Biochemist: This site on DNA G/T mismatch repair endonuclease sets exposed aromatic rings among lysines and arginines. How does a small binder cope with a surface that is both greasy and positively charged?

The target is: MTDVFTPEKRSWVMSRIRSKGTGIDIKMKEILTHTGIKFEMYPQIPGNPDFASRRLGITVFCDGDFWHGYDYRRGKIPKKQFWRNKIECNMERDLYVSGMLRSNGWSVLRFWEHDIDGNPDKCSGKIQRKIRERSARRGSKQSGRGSGRRAARHDSR

The starting minibinder, 71 residues long, is: SEARRLFEQGLEDIRLALEEDSDSMRAAVFQEVQAIAGDNPIVQRLLREQETLPREEAKRRAEAELRAARQ

Co-folded model of the target and the binder:
Amino acid sequence: MTDVFTPEKRSWVMSRIRSKGTGIDIKMKEILTHTGIKFEMYPQIPGNPDFASRRLGITVFCDGDFWHGYDYRRGKIPKKQFWRNKIECNMERDLYVSGMLRSNGWSVLRFWEHDIDGNPDKCSGKIQRKIRERSARRGSKQSGRGSGRRAARHDSR
Amino acid sequence: SEARRLFEQGLEDIRLALEEDSDSMRAAVFQEVQAIAGDNPIVQRLLREQETLPREEAKRRAEAELRAARQ
Repeated sequence: MTDVFTPEKRSWVMSRIRSKGTGIDIKMKEILTHTGIKFEMYPQIPGNPDFASRRLGITVFCDGDFWHGYDYRRGKIPKKQFWRNKIECNMERDLYVSGMLRSNGWSVLRFWEHDIDGNPDKCSGKIQRKIRERSARRGSKQSGRGSGRRAARHDSR
Repeated sequence: SEARRLFEQGLEDIRLALEEDSDSMRAAVFQEVQAIAGDNPIVQRLLREQETLPREEAKRRAEAELRAARQ
């Protein structure tokens, strides 16, 4: 099967198009609006986060349970290798992108679809904690250094 | 053209998804196809049909549209 887009370009196109109809991005926008902090939706930042606060250095990703591997790691494996490859590629890209953003001074928050839909207060709590941490860092010396432990684990979801 | 490539990709993705047994997997693919090619009337029809037709019939219709698009 020949795909006109590379996996990276296809992921970028899908991310831009998701804004037209994904309920979890819209729900996350509502959650972020209630923080009182300005978050830009679909910013032009490497890695294509769904939201970012440039002032606080925070990026937010809304990860679908199927395409980003939540279901896959729990045994929901597609029959076709084509779909398995797409999921695994996304999982690898997610690790790379989170690491790259962190190494460039961004905090990276990733939220699963099922948490955004069914547990929005949990998502809000994590966001508020990160806002407080980054606000405190602005009141002291700026840290451009990412945490290797947090970047390497990618478990904050 | 870009629109034509996305249309053919959407048809192929529908066809392949209809071979999967998992309802949630098929729904995830259909949601993606709606986002990238859902303005196309043939894609819209196929997405509606997969909700109402037996899966094998929906697959046959997607296959027929893919063949037609490749001509």

Structural biologist: It approaches with its first two helices and the loop between them. Every structure and outcome here is a computed prediction, with nothing measured at the bench. Each step edits the best design so far, which we call the baseline.

Biochemist: We begin with A to Y at position 17 and M to V at position 25. Binder A17, in helix 1, grazes target W83, while M25, in helix 2, rests against target F66, P78 and W83. What is the expected affinity change?

Structural biologist: A decrease, so the baseline stays. The variant cannot be placed reliably on the target. Tyrosine may crowd the interface, or valine may lack methionine's reach.

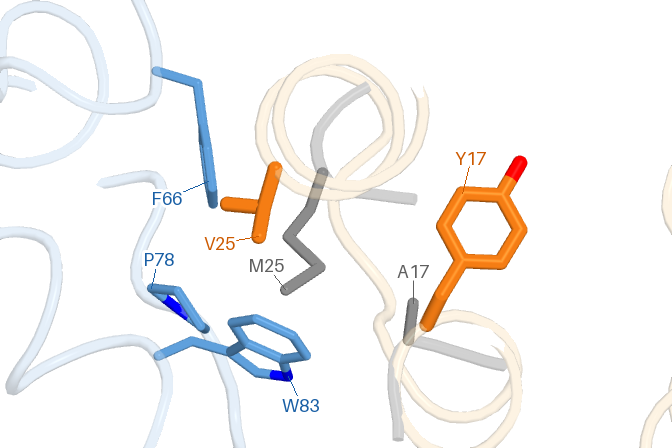
Binder A to Y at position 17 and M to V at position 25, overlaid on the earlier pose, with old side chains gray, new ones orange and target F66, P78 and W83 blue. The close-ups each come from a single predicted structure, whose polar contacts are dashed; a bond that most other predictions lack is treated as absent in the text.

Biochemist: In the loop, take E to N at position 20 and D to W at position 21. Binder E20 touches target P78, K79 and W83 and hydrogen-bonds to the backbone of K79 and K80; D21 forms a salt bridge with target K79. Would this strengthen the predicted grip?

Structural biologist: No, it weakens it greatly, and both edits are dropped. No dependable arrangement emerges. Removing two negative charges beside lysines is a plausible cause, as is tryptophan's bulk.

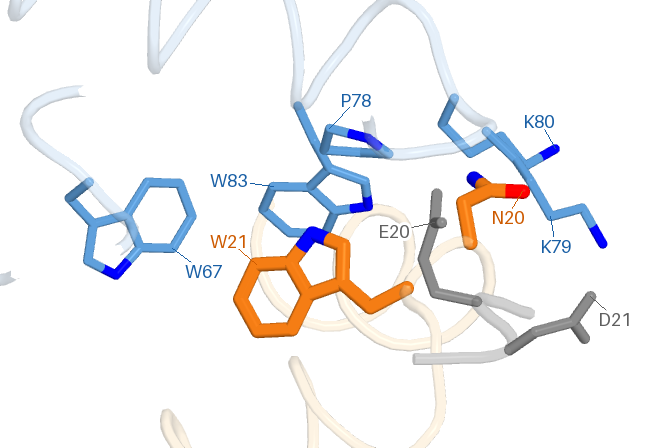
Binder E to N at position 20 and D to W at position 21, overlaid on the earlier pose near target K79, K80 and W83.

Biochemist: Now L to M at position 16 and M to F at position 25. Binder L16, in helix 1, lies against target F82 and W83, and M25 against target F66, P78 and W83. Is modelled binding stronger or weaker?

Structural biologist: Neither; about equal, so the baseline stands. Both replacements keep those partners, suggesting that other sizeable hydrophobic groups fit. The binder shifts: its D13 gains a salt bridge with target K86, and its E20 trades contacts with target P78 and K79 for a hydrogen bond to W83.

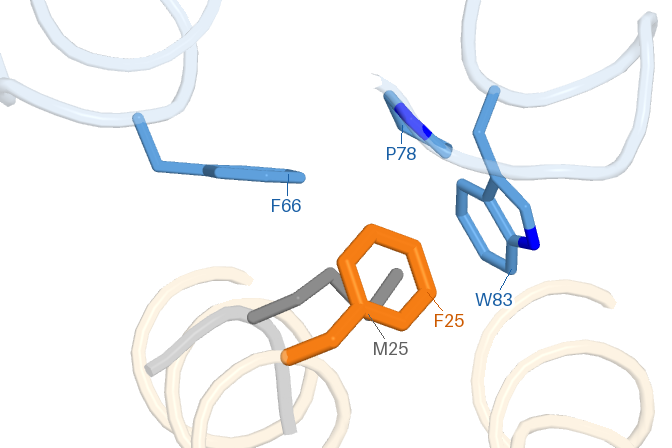
Binder M to F at position 25, beside target F66, P78 and W83.

Biochemist: Binder E32, in helix 2, forms a salt bridge with target K86. Does E to R at position 32 improve predicted binding?

Structural biologist: Yes, an improvement, and it becomes the baseline. Arginine gives up the salt bridge and lies against target W67. Its flat, positive end may suit the electron-rich ring, as in a cation–π interaction.

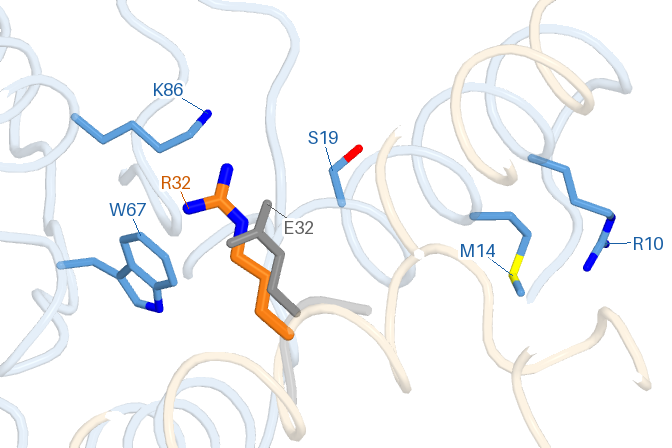
Binder E to R at position 32, with target W67 and K86.

Biochemist: In this baseline, binder M25 touches target F66 and W83. True or false: with M to A at position 25, the design is expected to bind less well.

Structural biologist: True, so methionine stays. Alanine still meets target F66 but loses W83, probably because a methyl group cannot fill the space between them.

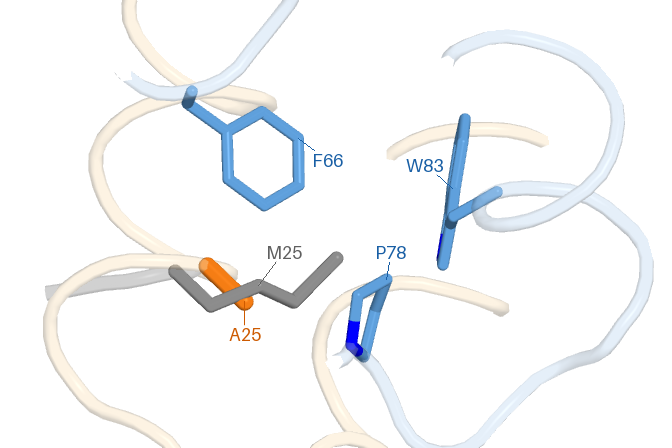
Binder M to A at position 25, near target F66, P78 and W83.

Biochemist: Consider R to E at position 32 with D to F at position 39. Binder R32 touches target W67, while D39, in a loop, has no lasting partner. Is predicted binding worse than the baseline's?

Structural biologist: Yes, worse, and neither is kept. Glutamate still touches target W67, and phenylalanine finds no stable contact, so the contacts alone don't explain it. The charge presented to the ring may matter.

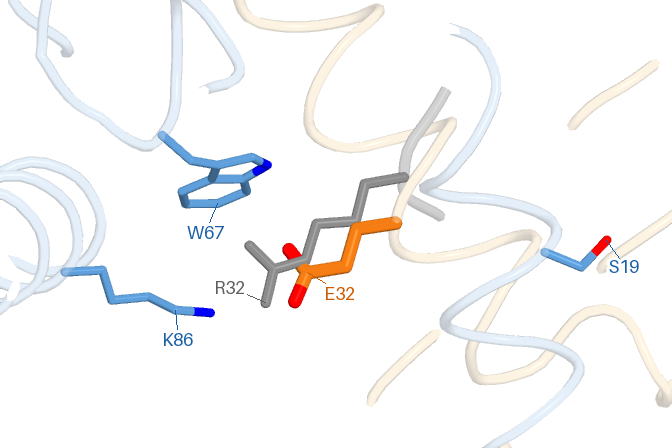
Binder R to E at position 32, with target S19, W67 and K86.

Biochemist: Now R to E at position 32 comes with I to H at position 36. Binder R32 meets target W67; I36, in helix 2, touches target R18 and S19 and shares a backbone hydrogen bond with R18. What affinity change is expected?

Structural biologist: A decrease, leaving the baseline unchanged. Glutamate only brushes target W67, and histidine holds no steady contact. Either loss could contribute.

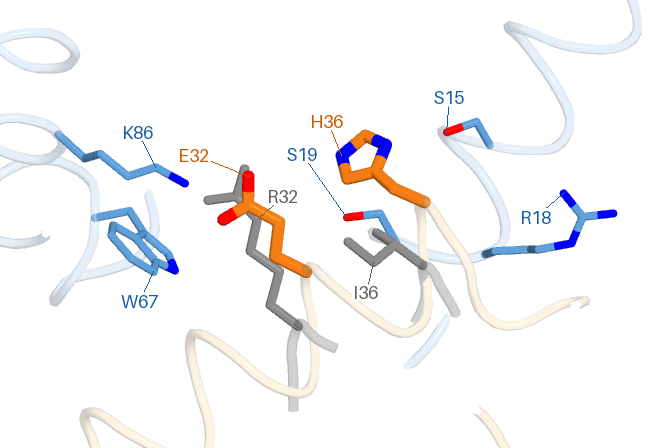
Binder R to E at position 32 and I to H at position 36, with target R18, S19 and W67.

Biochemist: This step pairs E to R at position 20 with I to V at position 36. Binder E20 holds the backbone of target K79 and K80, and I36 meets target R18 and S19. Would the modelled grip tighten?

Structural biologist: No, it loosens sharply, and we keep the baseline. There is no trustworthy placement to inspect. Arginine cannot accept hydrogen bonds as glutamate does and may repel the lysines, though valine's share is unknown.

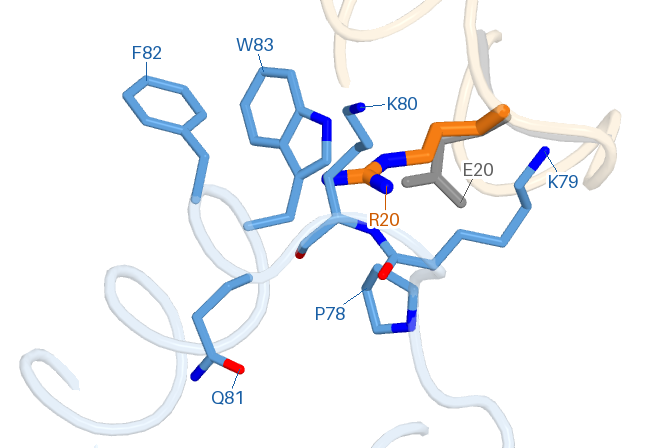
Binder E to R at position 20, overlaid on the earlier pose near target P78, K79, K80 and W83.

Biochemist: Next are D to Y at position 13 and Q to A at position 71. Binder D13, in helix 1, touches target W83; Q71, at the chain's end, has no regular partner. Stronger or weaker predicted binding?

Structural biologist: Much stronger, and both edits enter the baseline. The pose shifts, and tyrosine nestles among target W67, F82, W83 and K86, while alanine stays unengaged. A ring joining that aromatic cluster is the likely explanation, although this step doesn't separate the edits.

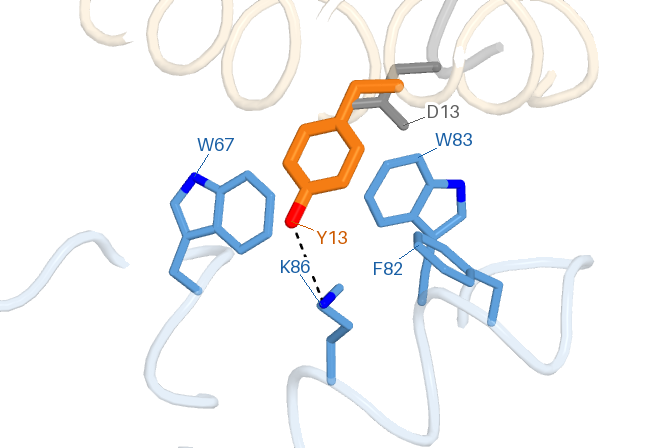
Binder D to Y at position 13, with target W67, F82, W83 and K86.

Biochemist: Take Y to D at position 13 with M to W at position 25. Binder Y13 occupies that cluster, and M25 now touches target F66, K76, I77 and P78. True or false: computed binding falls below the baseline's.

Structural biologist: True, by a wide margin, so both are discarded. The binder's position becomes uncertain. Losing tyrosine's ring could account for that, so tryptophan can't be judged separately.

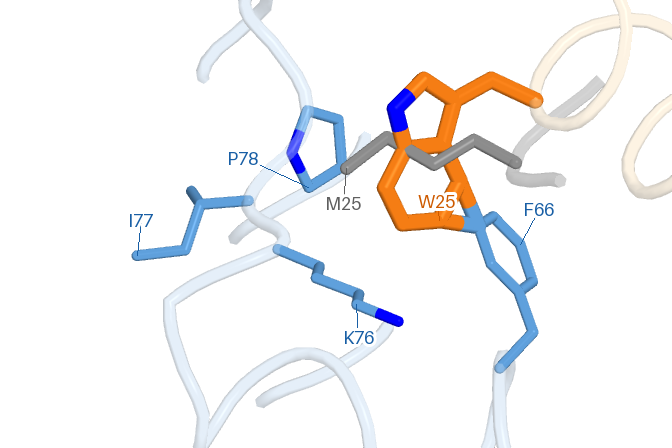
Binder M to W at position 25, beside target F66, K76, I77 and P78.

Biochemist: What about E to Q at position 20 and M to Q at position 25? Binder E20 engages target P78 through K80 and W83; M25 meets target F66 and K76 through P78. Is this variant predicted to bind worse?

Structural biologist: Yes, far worse, and the baseline holds. Binder Q20 retains only target W83, and Q25 only target F66. The binder shifts, and its E19 loses a backbone hydrogen bond to target K79. New contacts, including a salt bridge from binder D23 to target K9, apparently cannot replace the lost charge and hydrophobic fit.

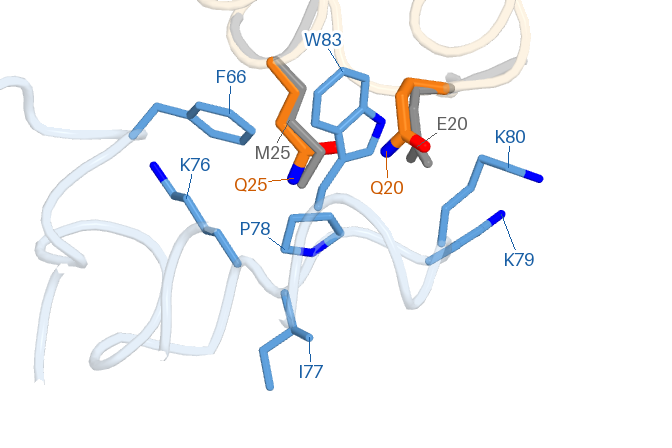
Binder E to Q at position 20 and M to Q at position 25, with the old binder overlaid on the new pose near target F66, K79 and W83.

Biochemist: Binder I36 now just skims target R16. Is I to D at position 36 an improvement in modelled binding?

Structural biologist: No, neither better nor worse, so isoleucine remains. The pose adjusts and aspartate hydrogen-bonds to target S15. That bond may simply replace one with water, for little net gain.

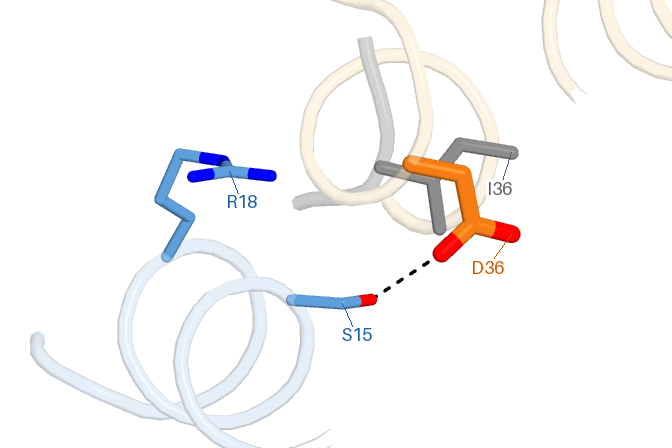
Binder I to D at position 36, near target S15 and R18.

Biochemist: Binder Y13 contacts target W67, F82, W83 and K86. How is affinity expected to change with Y to I at position 13?

Structural biologist: It drops steeply, so tyrosine stays. Isoleucine reaches only target W83, and in the shifted pose binder M25 loses target K76 and I77. This edit isolates position 13, and suggests that being hydrophobic is insufficient without the ring's breadth.

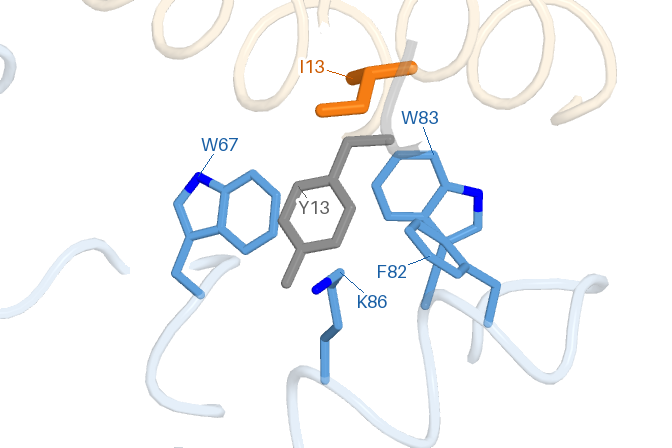
Binder Y to I at position 13, with target W67, F82, W83 and K86.

Biochemist: Then Y to Q at position 13, with A to S at position 37. Binder Y13 has those same partners, and A37, in a loop, has none that persist. Would these strengthen the computed grip?

Structural biologist: No, they weaken it severely, and neither carries forward. Glutamine keeps target F82 and W83 but misses W67 and K86; serine stays unengaged. Binder V29 also loses target F66, and binder R32 sits near the like-charged target K86. The missing ring again seems the likeliest cause.

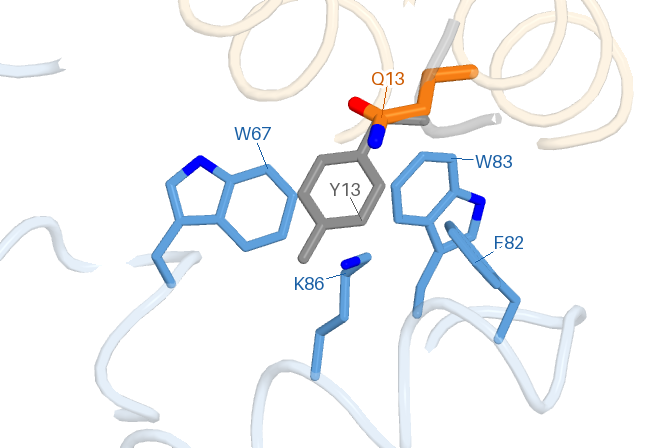
Binder Y to Q at position 13, with target W67, F82, W83 and K86.

Biochemist: Binder L16 leans on target F82 and W83. With L to Q at position 16, is predicted binding stronger or weaker?

Structural biologist: Much weaker, so leucine is retained. Glutamine touches the same rings, but binder E19 loses its backbone hydrogen bond to target K79, and binder M25 loses target K76. Burying a polar amide probably costs hydration that the rings cannot repay.

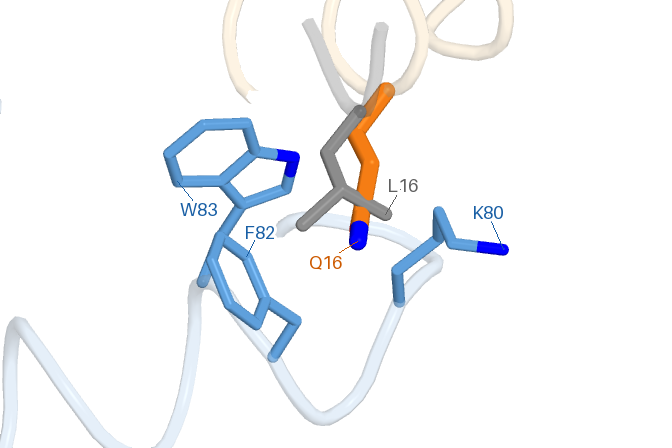
Binder L to Q at position 16, beside target K80, F82 and W83.

Biochemist: Now Y to R at position 13 and D to L at position 21. Binder Y13 sits in the aromatic cluster, and D21 pairs with target K79. True or false: expected binding no longer matches the baseline's strength.

Structural biologist: True, it falls far short, and the baseline stays. No convincing bound position is found. Arginine may be repelled by target K86, and leucine cannot form the salt bridge, but their effects are entangled.

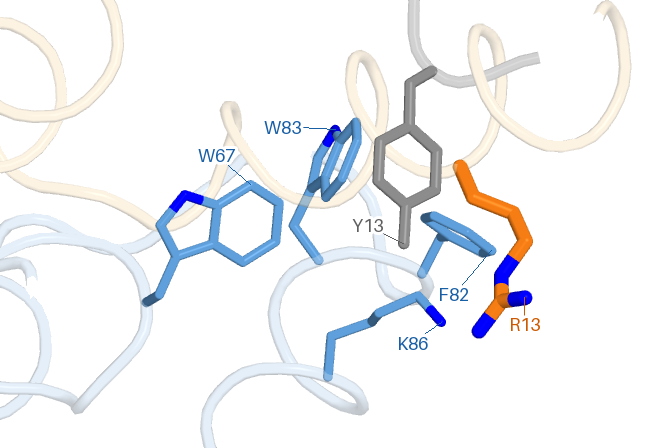
Binder Y to R at position 13, overlaid on the earlier pose with target W67, F82, W83 and K86.

Biochemist: In helix 2, take M to L at position 25 and A to I at position 28. Both original residues touch target F66, and methionine also reaches target K76, I77 and P78. Does predicted binding improve?

Structural biologist: No, it is about level, and neither is adopted. Leucine keeps only target F66, while isoleucine meets F66 and W67. The binder shifts, its E12 gaining target F82 as the contacts of its E19 and E20 rearrange. Gains and losses may cancel.

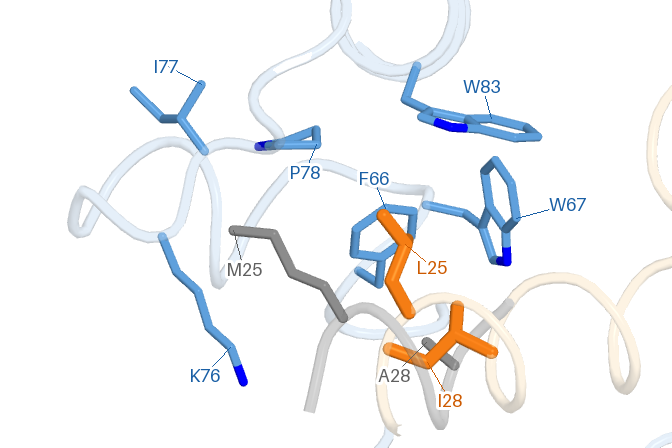
Binder M to L at position 25 and A to I at position 28, with target F66, W67 and P78.

Biochemist: In helix 1, consider L to I at position 6 and L to D at position 16. Binder L6 has no consistent target contact; L16 touches target F82 and W83. Is modelled binding worse than the baseline's?

Structural biologist: Yes, worse, so both leucines stay. Isoleucine finds no steady partner, and aspartate keeps target W83 but exchanges F82 for K80. Poorer hydrophobic cover of the rings is the likely cost, perhaps softened by the nearby lysine.

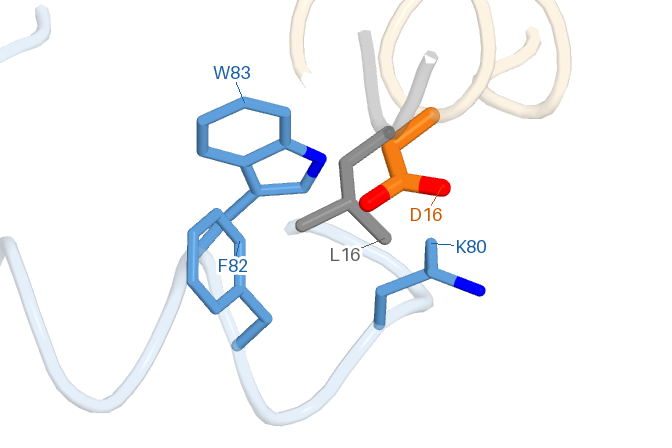
Binder L to D at position 16, beside target K80, F82 and W83.

Biochemist: Which design comes out best overall?

Structural biologist: The one carrying E to R at position 32, D to Y at position 13 and Q to A at position 71. It is predicted to bind far better than the start, with a confidently modelled interface.

Its sequence is: SEARRLFEQGLEYIRLALEEDSDSMRAAVFQRVQAIAGDNPIVQRLLREQETLPREEAKRRAEAELRAARA

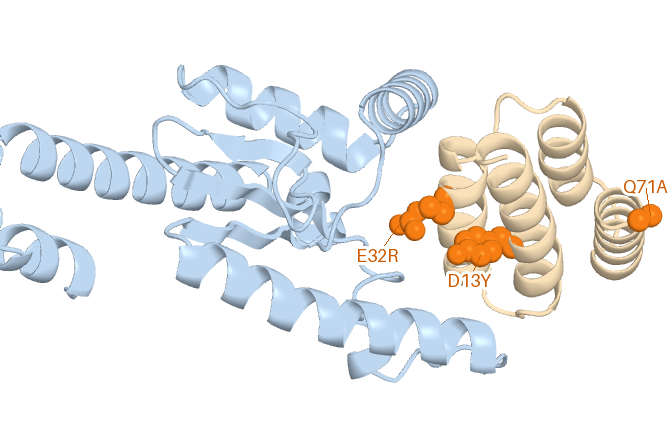
The whole final complex, with the target pale blue, the binder pale orange and side chains that differ from the start as orange spheres.

Biochemist: So what does this target want from a binder?

Structural biologist: The predictions favor covering its aromatic rings while offering acidic groups to the neighboring lysine-bearing loop. In binder helix 1, that means tyrosine at 13, spanning target W67, F82, W83 and K86, and a hydrophobic residue such as leucine at 16. In helix 2, they favor a sizeable nonpolar side chain at 25 against target F66, and arginine over glutamate at 32 beside target W67. Binder A28 and V29 complete that patch.

They also favor keeping binder E19, E20 and D21, which hold target K79 and K80 through salt bridges and hydrogen bonds, although the evidence for 20 and 21 comes from paired edits and 19 is untested. The changes to avoid, on these predictions, are removing the ring at 13, making 16 polar, shrinking 25 to alanine and stripping the binder's loop of its negative charge.